# A nanobody against a HigA family antidote

The target, an addiction module HigA family antidote from Alphaproteobacteria (possibly one domain of it): MSDVAKLLKVSRQTLHAILREEAPVTPAMALRLGKLCGNGPDLWVNLQARYDLARLATELEDELATIPTLNAA

The starting nanobody: EVQLVESGGGQVETGGSLRLSCQASGSTDDIHLMAWFRQRPGKEREFVATILIISGLTTYGSSVKGRFTISRDNAKSTVYLQMNSLKPEDTAVYYCYALTVDKISWGQGTQVTVSS

Structure prediction before any mutation:
Amino acid sequence: MSDVAKLLKVSRQTLHAILREEAPVTPAMALRLGKLCGNGPDLWVNLQARYDLARLATELEDELATIPTLNAA
Amino acid sequence: EVQLVESGGGQVETGGSLRLSCQASGSTDDIHLMAWFRQRPGKEREFVATILIISGLTTYGSSVKGRFTISRDNAKSTVYLQMNSLKPEDTAVYYCYALTVDKISWGQGTQVTVSS
Repeated sequence: MSDVAKLLKVSRQTLHAILREEAPVTPAMALRLGKLCGNGPDLWVNLQARYDLARLATELEDELATIPTLNAA
Repeated sequence: EVQLVESGGGQVETGGSLRLSCQASGSTDDIHLMAWFRQRPGKEREFVATILIISGLTTYGSSVKGRFTISRDNAKSTVYLQMNSLKPEDTAVYYCYALTVDKISWGQGTQVTVSS
């Protein structure tokens, strides 16, 4: 049996959401996916970081506009 | 339901380059991740490179980082592995795989031989 969702003990909807970047990837899930796929946890941790940054960049847009970049000439 | 065919293998001298291709067919819209693994003589299959199809995010095995580049052409459901600065220890059968929510599918492999 090679049903990925069953091997990870998550719903197919949850796995699909993670793979489409529509749901967070916990550190525990990153480890599970890394083991299953054989490619280690780093890809999955980086996917979570991209998800969070994309969401927060939108939510914090007005706040970030008020923060200067230091050492800009 | 997803079929993978590797191509581009062959013999090359140390320091040379090759580009591998992996063509996916069948239910290709279900593919979320594609990857390359290799099996060196007498060794277990080992991770080489992976790419997430939607985001384009990549990771590499430590022995190939900086020398190999994985890329994709989503319109053709194809991924590539550009292999530069090849060494004799890169000699292996290179396998493509694809991840869907249901399973991992493997290609049959393509031989790369790097001569000294």

The site was mostly helical. The binder's CDR1 and CDR3 met the target's stretch from Arg12 to Leu19, with CDR3 also reaching Asp3, Val4 and Cys37. CDR2 lay against the target's Arg20 and Glu21 and the helix running from Leu43 to Arg50. Numbering is sequential along each chain rather than by an antibody scheme.

Nothing here was measured: the structures are predictions, and each ranking is a computed judgment of binding. Every variant was built on the current lead, initially the starting nanobody, and compared with it.

## CDR2 and CDR3 on the target's helices

The first variant put methionine in place of Leu52, tyrosine in place of Ile54 and lysine in place of Val101, and it ranked far lower. Leu52 had rested on the target's Leu43, Trp44 and Leu47, Ile54 on Arg20, and Val101 on Leu15 and His16. The variant could not be placed reliably, leaving no new contacts to read.

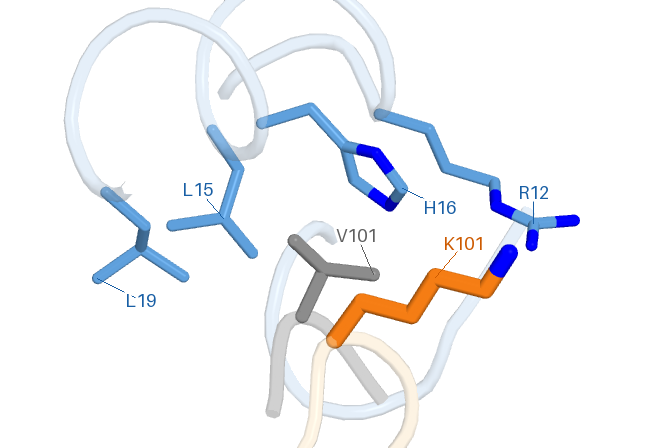
Lysine in place of Val101 near the target's Arg12, Leu15, His16 and Leu19, with the old side chain gray, the new one orange and target residues blue. In every panel, a dashed line is a polar contact in that particular model; the discussion ignores those that don't recur across predictions.

Lysine in place of Val101, on its own, also ranked far lower. Again the binding mode was uncertain, but this edit alone was enough. A long, positive side chain probably suits neither the greasy Leu15 of the target nor its nearby Arg12.

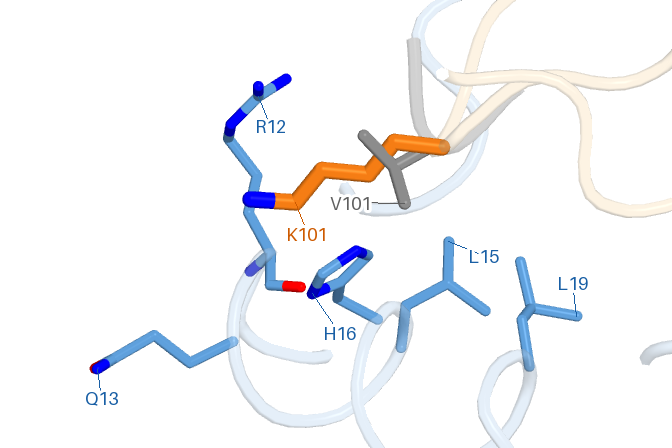
Lysine in place of Val101, laid onto the earlier design's pose, with the target's Arg12, Gln13, Leu15, His16 and Leu19.

With glutamine in place of Leu57 and leucine in place of Thr59, the design ranked lower. Leu57 had lain against the target's Asn46, Leu47 and Arg50, and Thr59 against Leu43. Lost hydrophobic contact at 57 is plausible, but no dependable pose emerged and the edits cannot be separated.

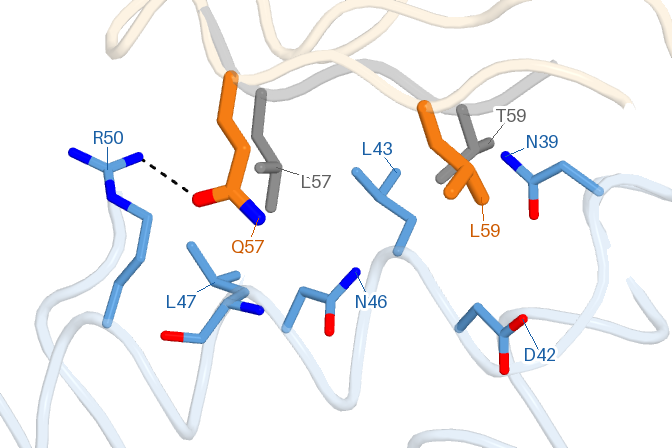
Glutamine in place of Leu57 and leucine in place of Thr59, by the target's Leu43, Asn46, Leu47 and Arg50.

Isoleucine in place of Tyr97 ranked lower. The tyrosine had touched the target's Cys37 and hydrogen-bonded to its backbone. An isoleucine side chain cannot make that bond, a likely cost, though the variant's placement was uncertain.

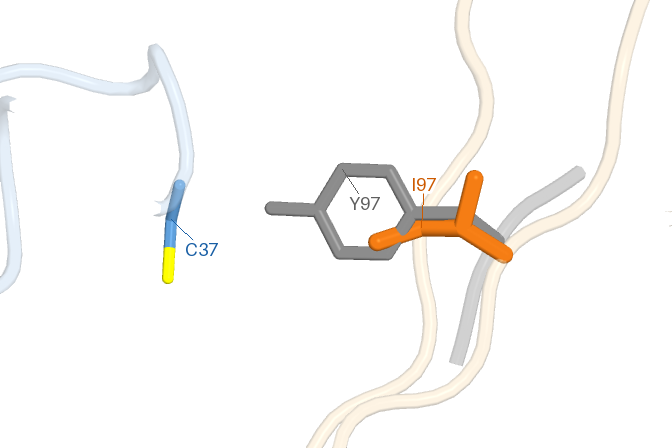
Isoleucine in place of Tyr97, beside the target's Cys37.

Arginine in place of Ile54 ranked about the same. It still lay against the target's Arg20, now bringing like charges together, and the binder's Ser55 lost its hydrogen bond to the target's Glu21. The position appeared tolerant, and the edit was not kept.

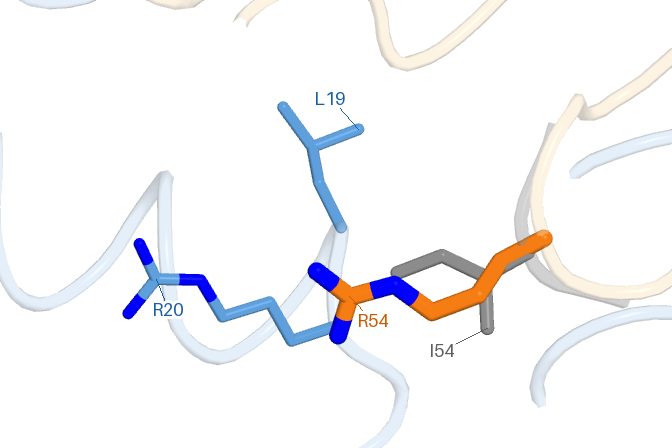
Arginine in place of Ile54, with the target's Leu19 and Arg20.

Tryptophan in place of Leu52, paired with arginine in place of Val101, ranked far lower. No convincing complex was predicted. Arginine echoed the earlier lysine at 101, so the result says little about whether tryptophan fits against the target's Leu43, Trp44 and Leu47.

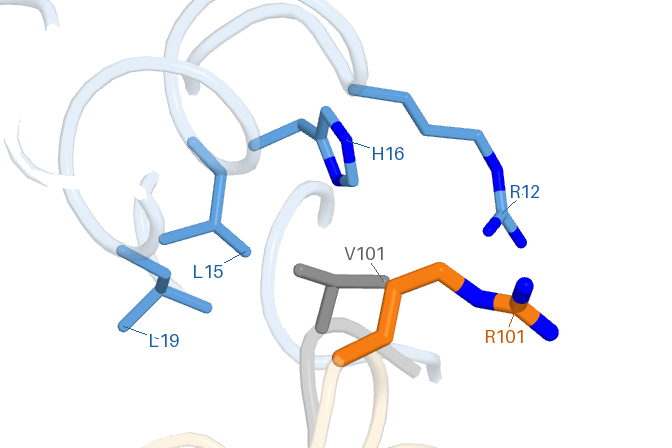
Arginine in place of Val101, among the target's Arg12, Leu15, His16 and Leu19.

## Around the target's Leu19, Cys37 and N-terminus

Alanine in place of Ile104 ranked far lower and left the pose unresolved. The isoleucine had only grazed the target's Val4, Leu36 and Cys37, so its contacts do not explain so large a drop. It may have supported the shape of CDR3.

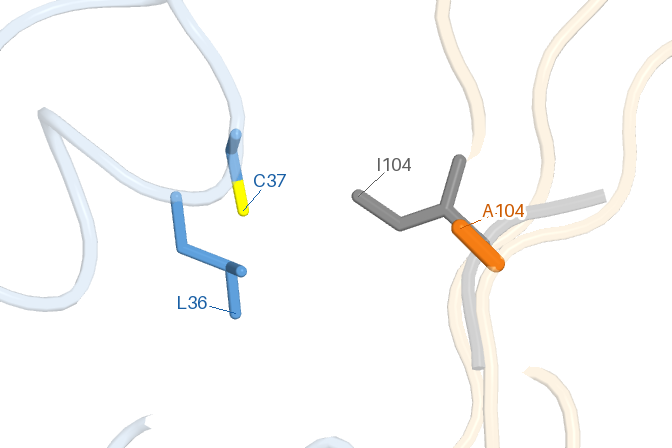
Alanine in place of Ile104, near the target's Leu36 and Cys37.

Tyrosine in place of His32, together with glutamine in place of Tyr97, ranked higher and became the current lead. The histidine had touched only the target's Leu19, whereas tyrosine spanned His16, Leu19 and Arg20 and hydrogen-bonded to both His16 and Arg20. Gln97 gave up the old ring's packing but kept the bond to the target's Cys37 backbone. Elsewhere, the binder's Thr50 traded packing for a hydrogen bond to the target's Asn39, and Ile104 settled against Leu36. The tyrosine's reach is an attractive explanation, although neither edit was made alone.

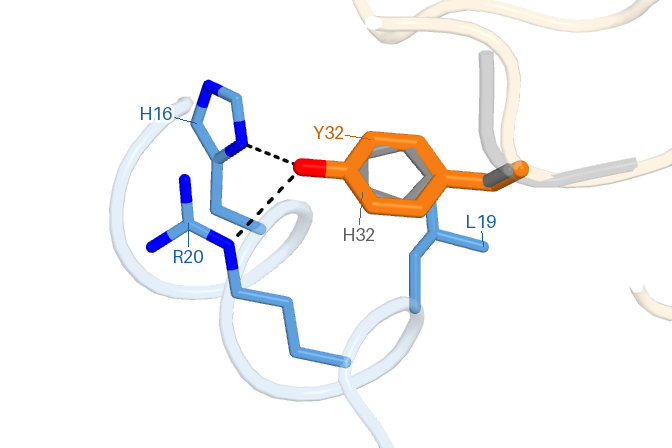
Tyrosine in place of His32, with the target's His16, Leu19 and Arg20.

A variant carrying proline in place of Leu52, phenylalanine in place of Leu57 and threonine in place of Asp102 ranked lower. Pro52 scarcely reached the target's Leu43 and left Trp44 and Leu47, while Phe57 met only Arg50. Thr102 touched the target's Arg12 without the aspartate's salt bridge, and kept the backbone bond to Val4 but not Asp3. Thinner coverage of the Leu43 helix may have mattered, but the causes were entangled.

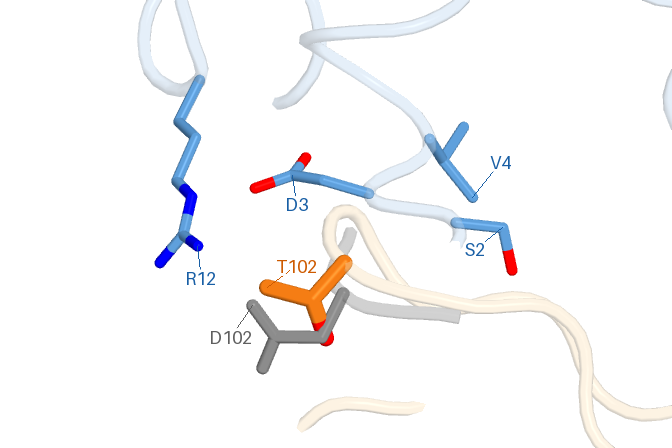
Threonine in place of Asp102, by the target's Ser2, Asp3, Val4 and Arg12.

Phenylalanine in place of Leu99 ranked lower. The ring kept the leucine's contacts with the target's Val4, Leu19 and Cys37 and added Leu36. However, the binder's Gln97 lost its bond to Cys37, and Asp102 its backbone bond to Val4. The extra bulk seems to have nudged CDR3 out of position.

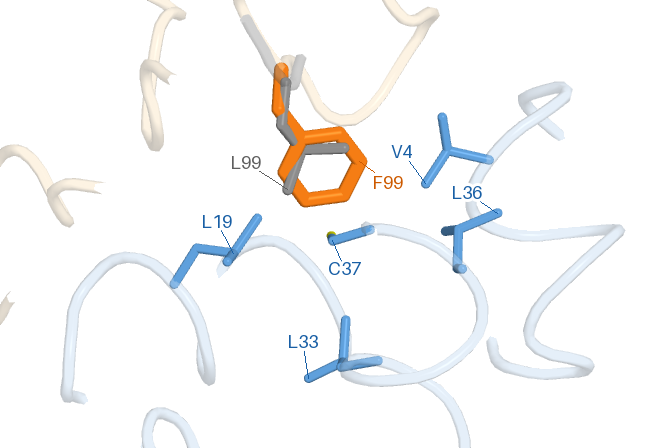
Phenylalanine in place of Leu99, among the target's Val4, Leu19, Leu33, Leu36 and Cys37.

Proline in place of Asp102 ranked higher and was carried forward. It gave up the salt bridge to the target's Arg12 and the backbone bond to Asp3, but lay against both residues and kept the backbone bond to Val4. The binder's Val101 now reached Arg12 as well. Proline may have stiffened the loop while removing a negative charge near the target's Asp3, and the salt bridge was evidently dispensable.

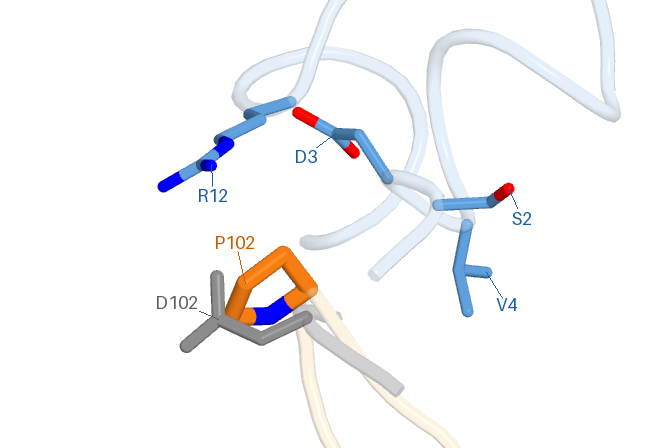
Proline in place of Asp102, with the target's Ser2, Asp3, Val4 and Arg12.

## Along the target's Arg20 and the Leu43 helix

Leucine in place of Ile54 left the ranking essentially unchanged, and the current lead stood. Both isomers rested on the target's Arg20. As with arginine here, the binder's Ser55 lost a hydrogen bond to the target's Glu21 at no apparent cost.

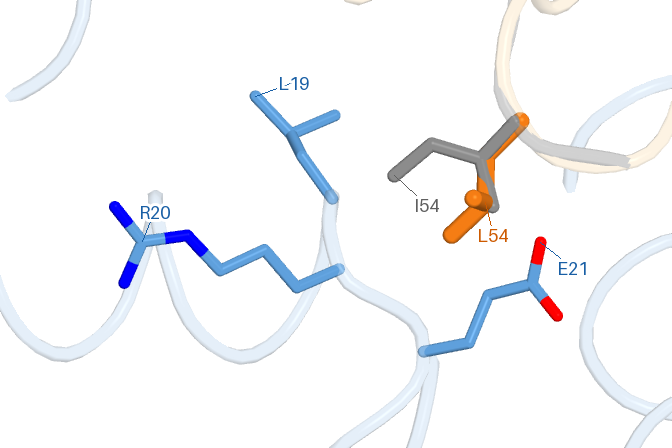
Leucine in place of Ile54, near the target's Leu19, Arg20 and Glu21.

The combination of asparagine in place of Tyr32, phenylalanine in place of Leu52 and arginine in place of Lys103 ranked far lower. Lys103 had only brushed the target's Val4, while the other two held broad contacts. Asparagine was perhaps too short to span the target's His16 to Arg20, or phenylalanine too bulky beside Trp44, but there was no trustworthy pose to decide.

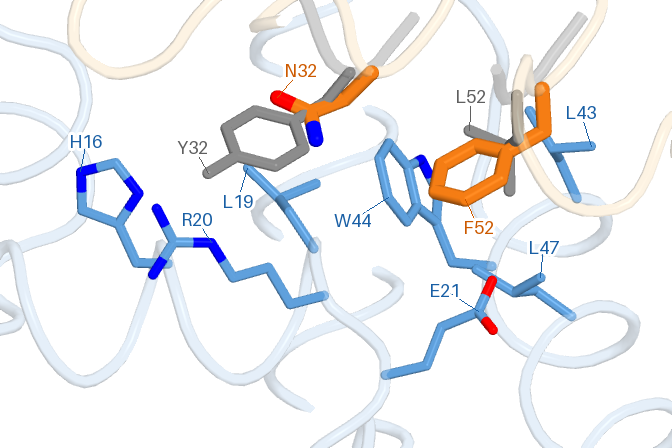
Phenylalanine in place of Leu52 and asparagine in place of Tyr32, with the target's His16, Leu19, Arg20, Leu43, Trp44 and Leu47.

Histidine in place of Tyr32, aspartate in place of Pro102 and glutamate in place of Lys103 together ranked far lower. His32 again touched only the target's Leu19. Asp102 regained the salt bridge to the target's Arg12 but sat close to the like-charged Asp3, and Glu103 merely skimmed the N-terminus. The drop was consistent with undoing two earlier edits, though the added negative charge could have contributed.

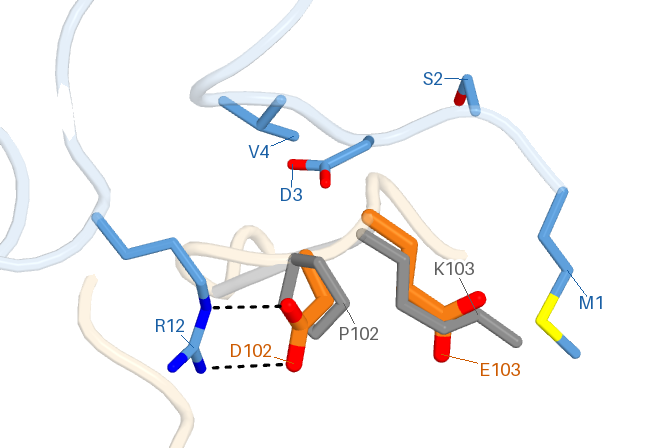
Aspartate in place of Pro102 and glutamate in place of Lys103, by the target's Met1, Ser2, Asp3, Val4 and Arg12.

Phenylalanine in place of Leu57 with lysine in place of Thr58 ranked lower. The ring kept the target's Asn46 and Arg50 but exchanged Leu47 for Leu43. Lys58 made no lasting contact, where threonine had made only a faint one. The binder's Thr50 also lost its bond to the target's Asn39, and Phe47 left Gly38, suggesting that this side of the interface had shifted.

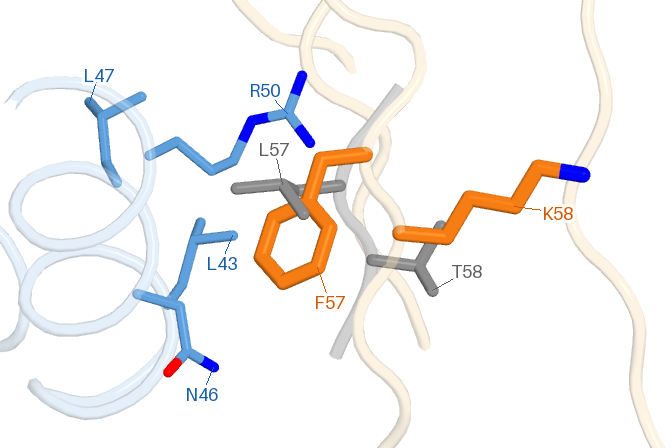
Phenylalanine in place of Leu57 and lysine in place of Thr58, along the target's Leu43, Asn46, Leu47 and Arg50.

Isoleucine in place of Tyr32, tryptophan in place of Leu52 and tryptophan in place of Leu57 ranked far lower as a set, with no credible placement. Isoleucine could not supply the tyrosine's hydrogen bonds, and two large rings may have crowded the target's Leu43 helix.

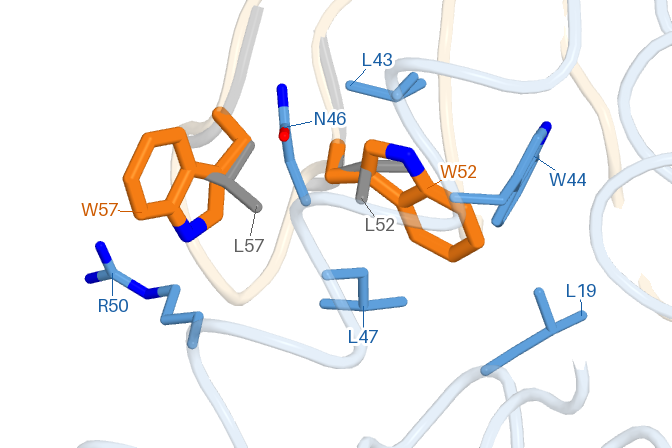
Tryptophan in place of both Leu57 and Leu52, laid onto the earlier design's pose, with the target's Leu43, Trp44, Asn46, Leu47 and Arg50.

## CDR1 and CDR2 from the target's His16 to Leu43

A variant with valine in place of Asp30, serine in place of Thr50 and leucine in place of Ile54 ranked higher and became the current lead. Position 30 had no stable target contact before or after. Ser50 kept the bond to the target's Asn39 but left Leu43, and Leu54 stayed on Arg20. The binder's Leu33 and Ile104 both gained contact with the target's Cys37. Since Leu54 alone had been neutral, the gain probably involved position 30 or 50, perhaps through a subtle reseating.

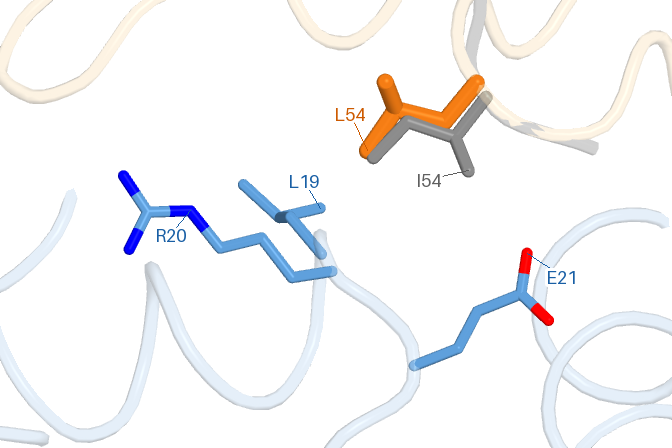
Leucine in place of Ile54, beside the target's Leu19, Arg20 and Glu21.

Arginine in place of Tyr32, alanine in place of Ser50 and phenylalanine in place of Leu57 ranked far lower. The pose was indeterminate, so explanations are tentative. Arginine would bring positive charge toward the target's Arg20, alanine has no hydroxyl for Asn39, and Phe57 had already appeared in variants that ranked lower.

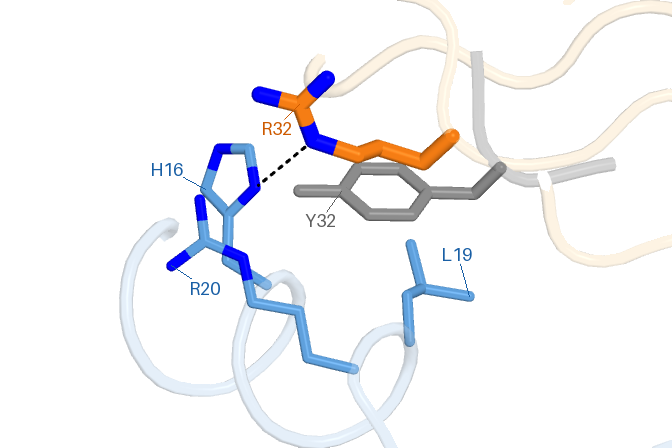
Arginine in place of Tyr32, near the target's His16, Leu19 and Arg20.

With methionine in place of Tyr32 and lysine in place of Thr59, the design ranked far lower. Met32 touched only the target's Leu19, losing both hydrogen bonds. Lys59 stayed on the target's Leu43 and added a salt bridge to Asp42, yet the pair still fell, which again suggested that the tyrosine mattered.

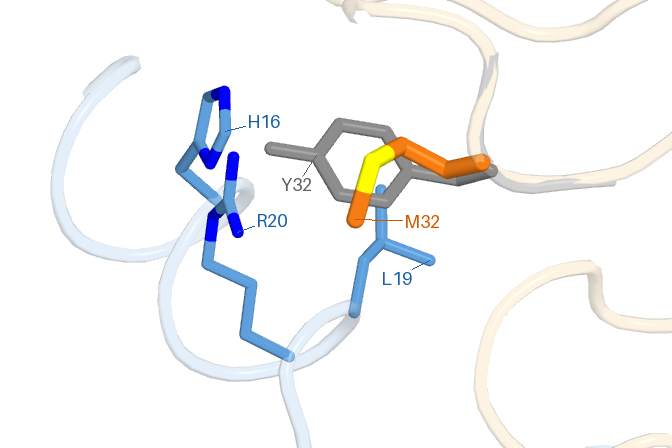
Methionine in place of Tyr32, with the target's His16, Leu19 and Arg20.

## The whole interface

The best design overall carried Val30, Tyr32, Ser50, Leu54, Gln97 and Pro102. It ranked far higher than the start, with a confidently predicted interface.

Its sequence: EVQLVESGGGQVETGGSLRLSCQASGSTDVIYLMAWFRQRPGKEREFVASILILSGLTTYGSSVKGRFTISRDNAKSTVYLQMNSLKPEDTAVYYCQALTVPKISWGQGTQVTVSS

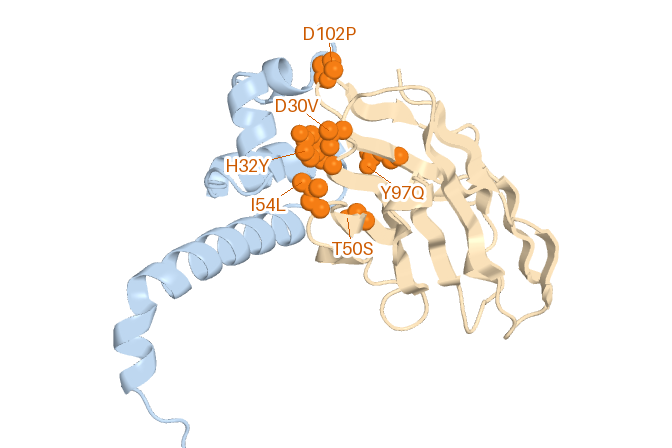
The final complex, with the target pale blue, the binder pale orange and side chains that differ from the start as orange spheres.

The predictions favored tyrosine at binder position 32, covering the target's Leu19 and hydrogen-bonding to His16 and Arg20. Every variant that replaced it ranked far lower, though always with other edits. In CDR3 they favored a hydrogen-bonding side chain at 97 for the target's Cys37 backbone, aliphatic Leu99, Val101 and Ile104 for the hydrophobic surface from Val4 and Leu15 to Leu36, and proline at 102 against Asp3 and Arg12.

In CDR2, the favored pattern was a small hydroxyl at 50 for the target's Asn39 and leucines at 52 and 57 along the Leu43 helix, although none was tested alone. Position 54 was permissive.

The clearest things to avoid were positive charge at 101, an aromatic ring at 99, isoleucine at 97 and trimming 104 to alanine. Aromatics at 52 and 57 were also suspect. Close fit and well-placed hydrogen bonds appeared to do more for predicted binding than salt bridges did.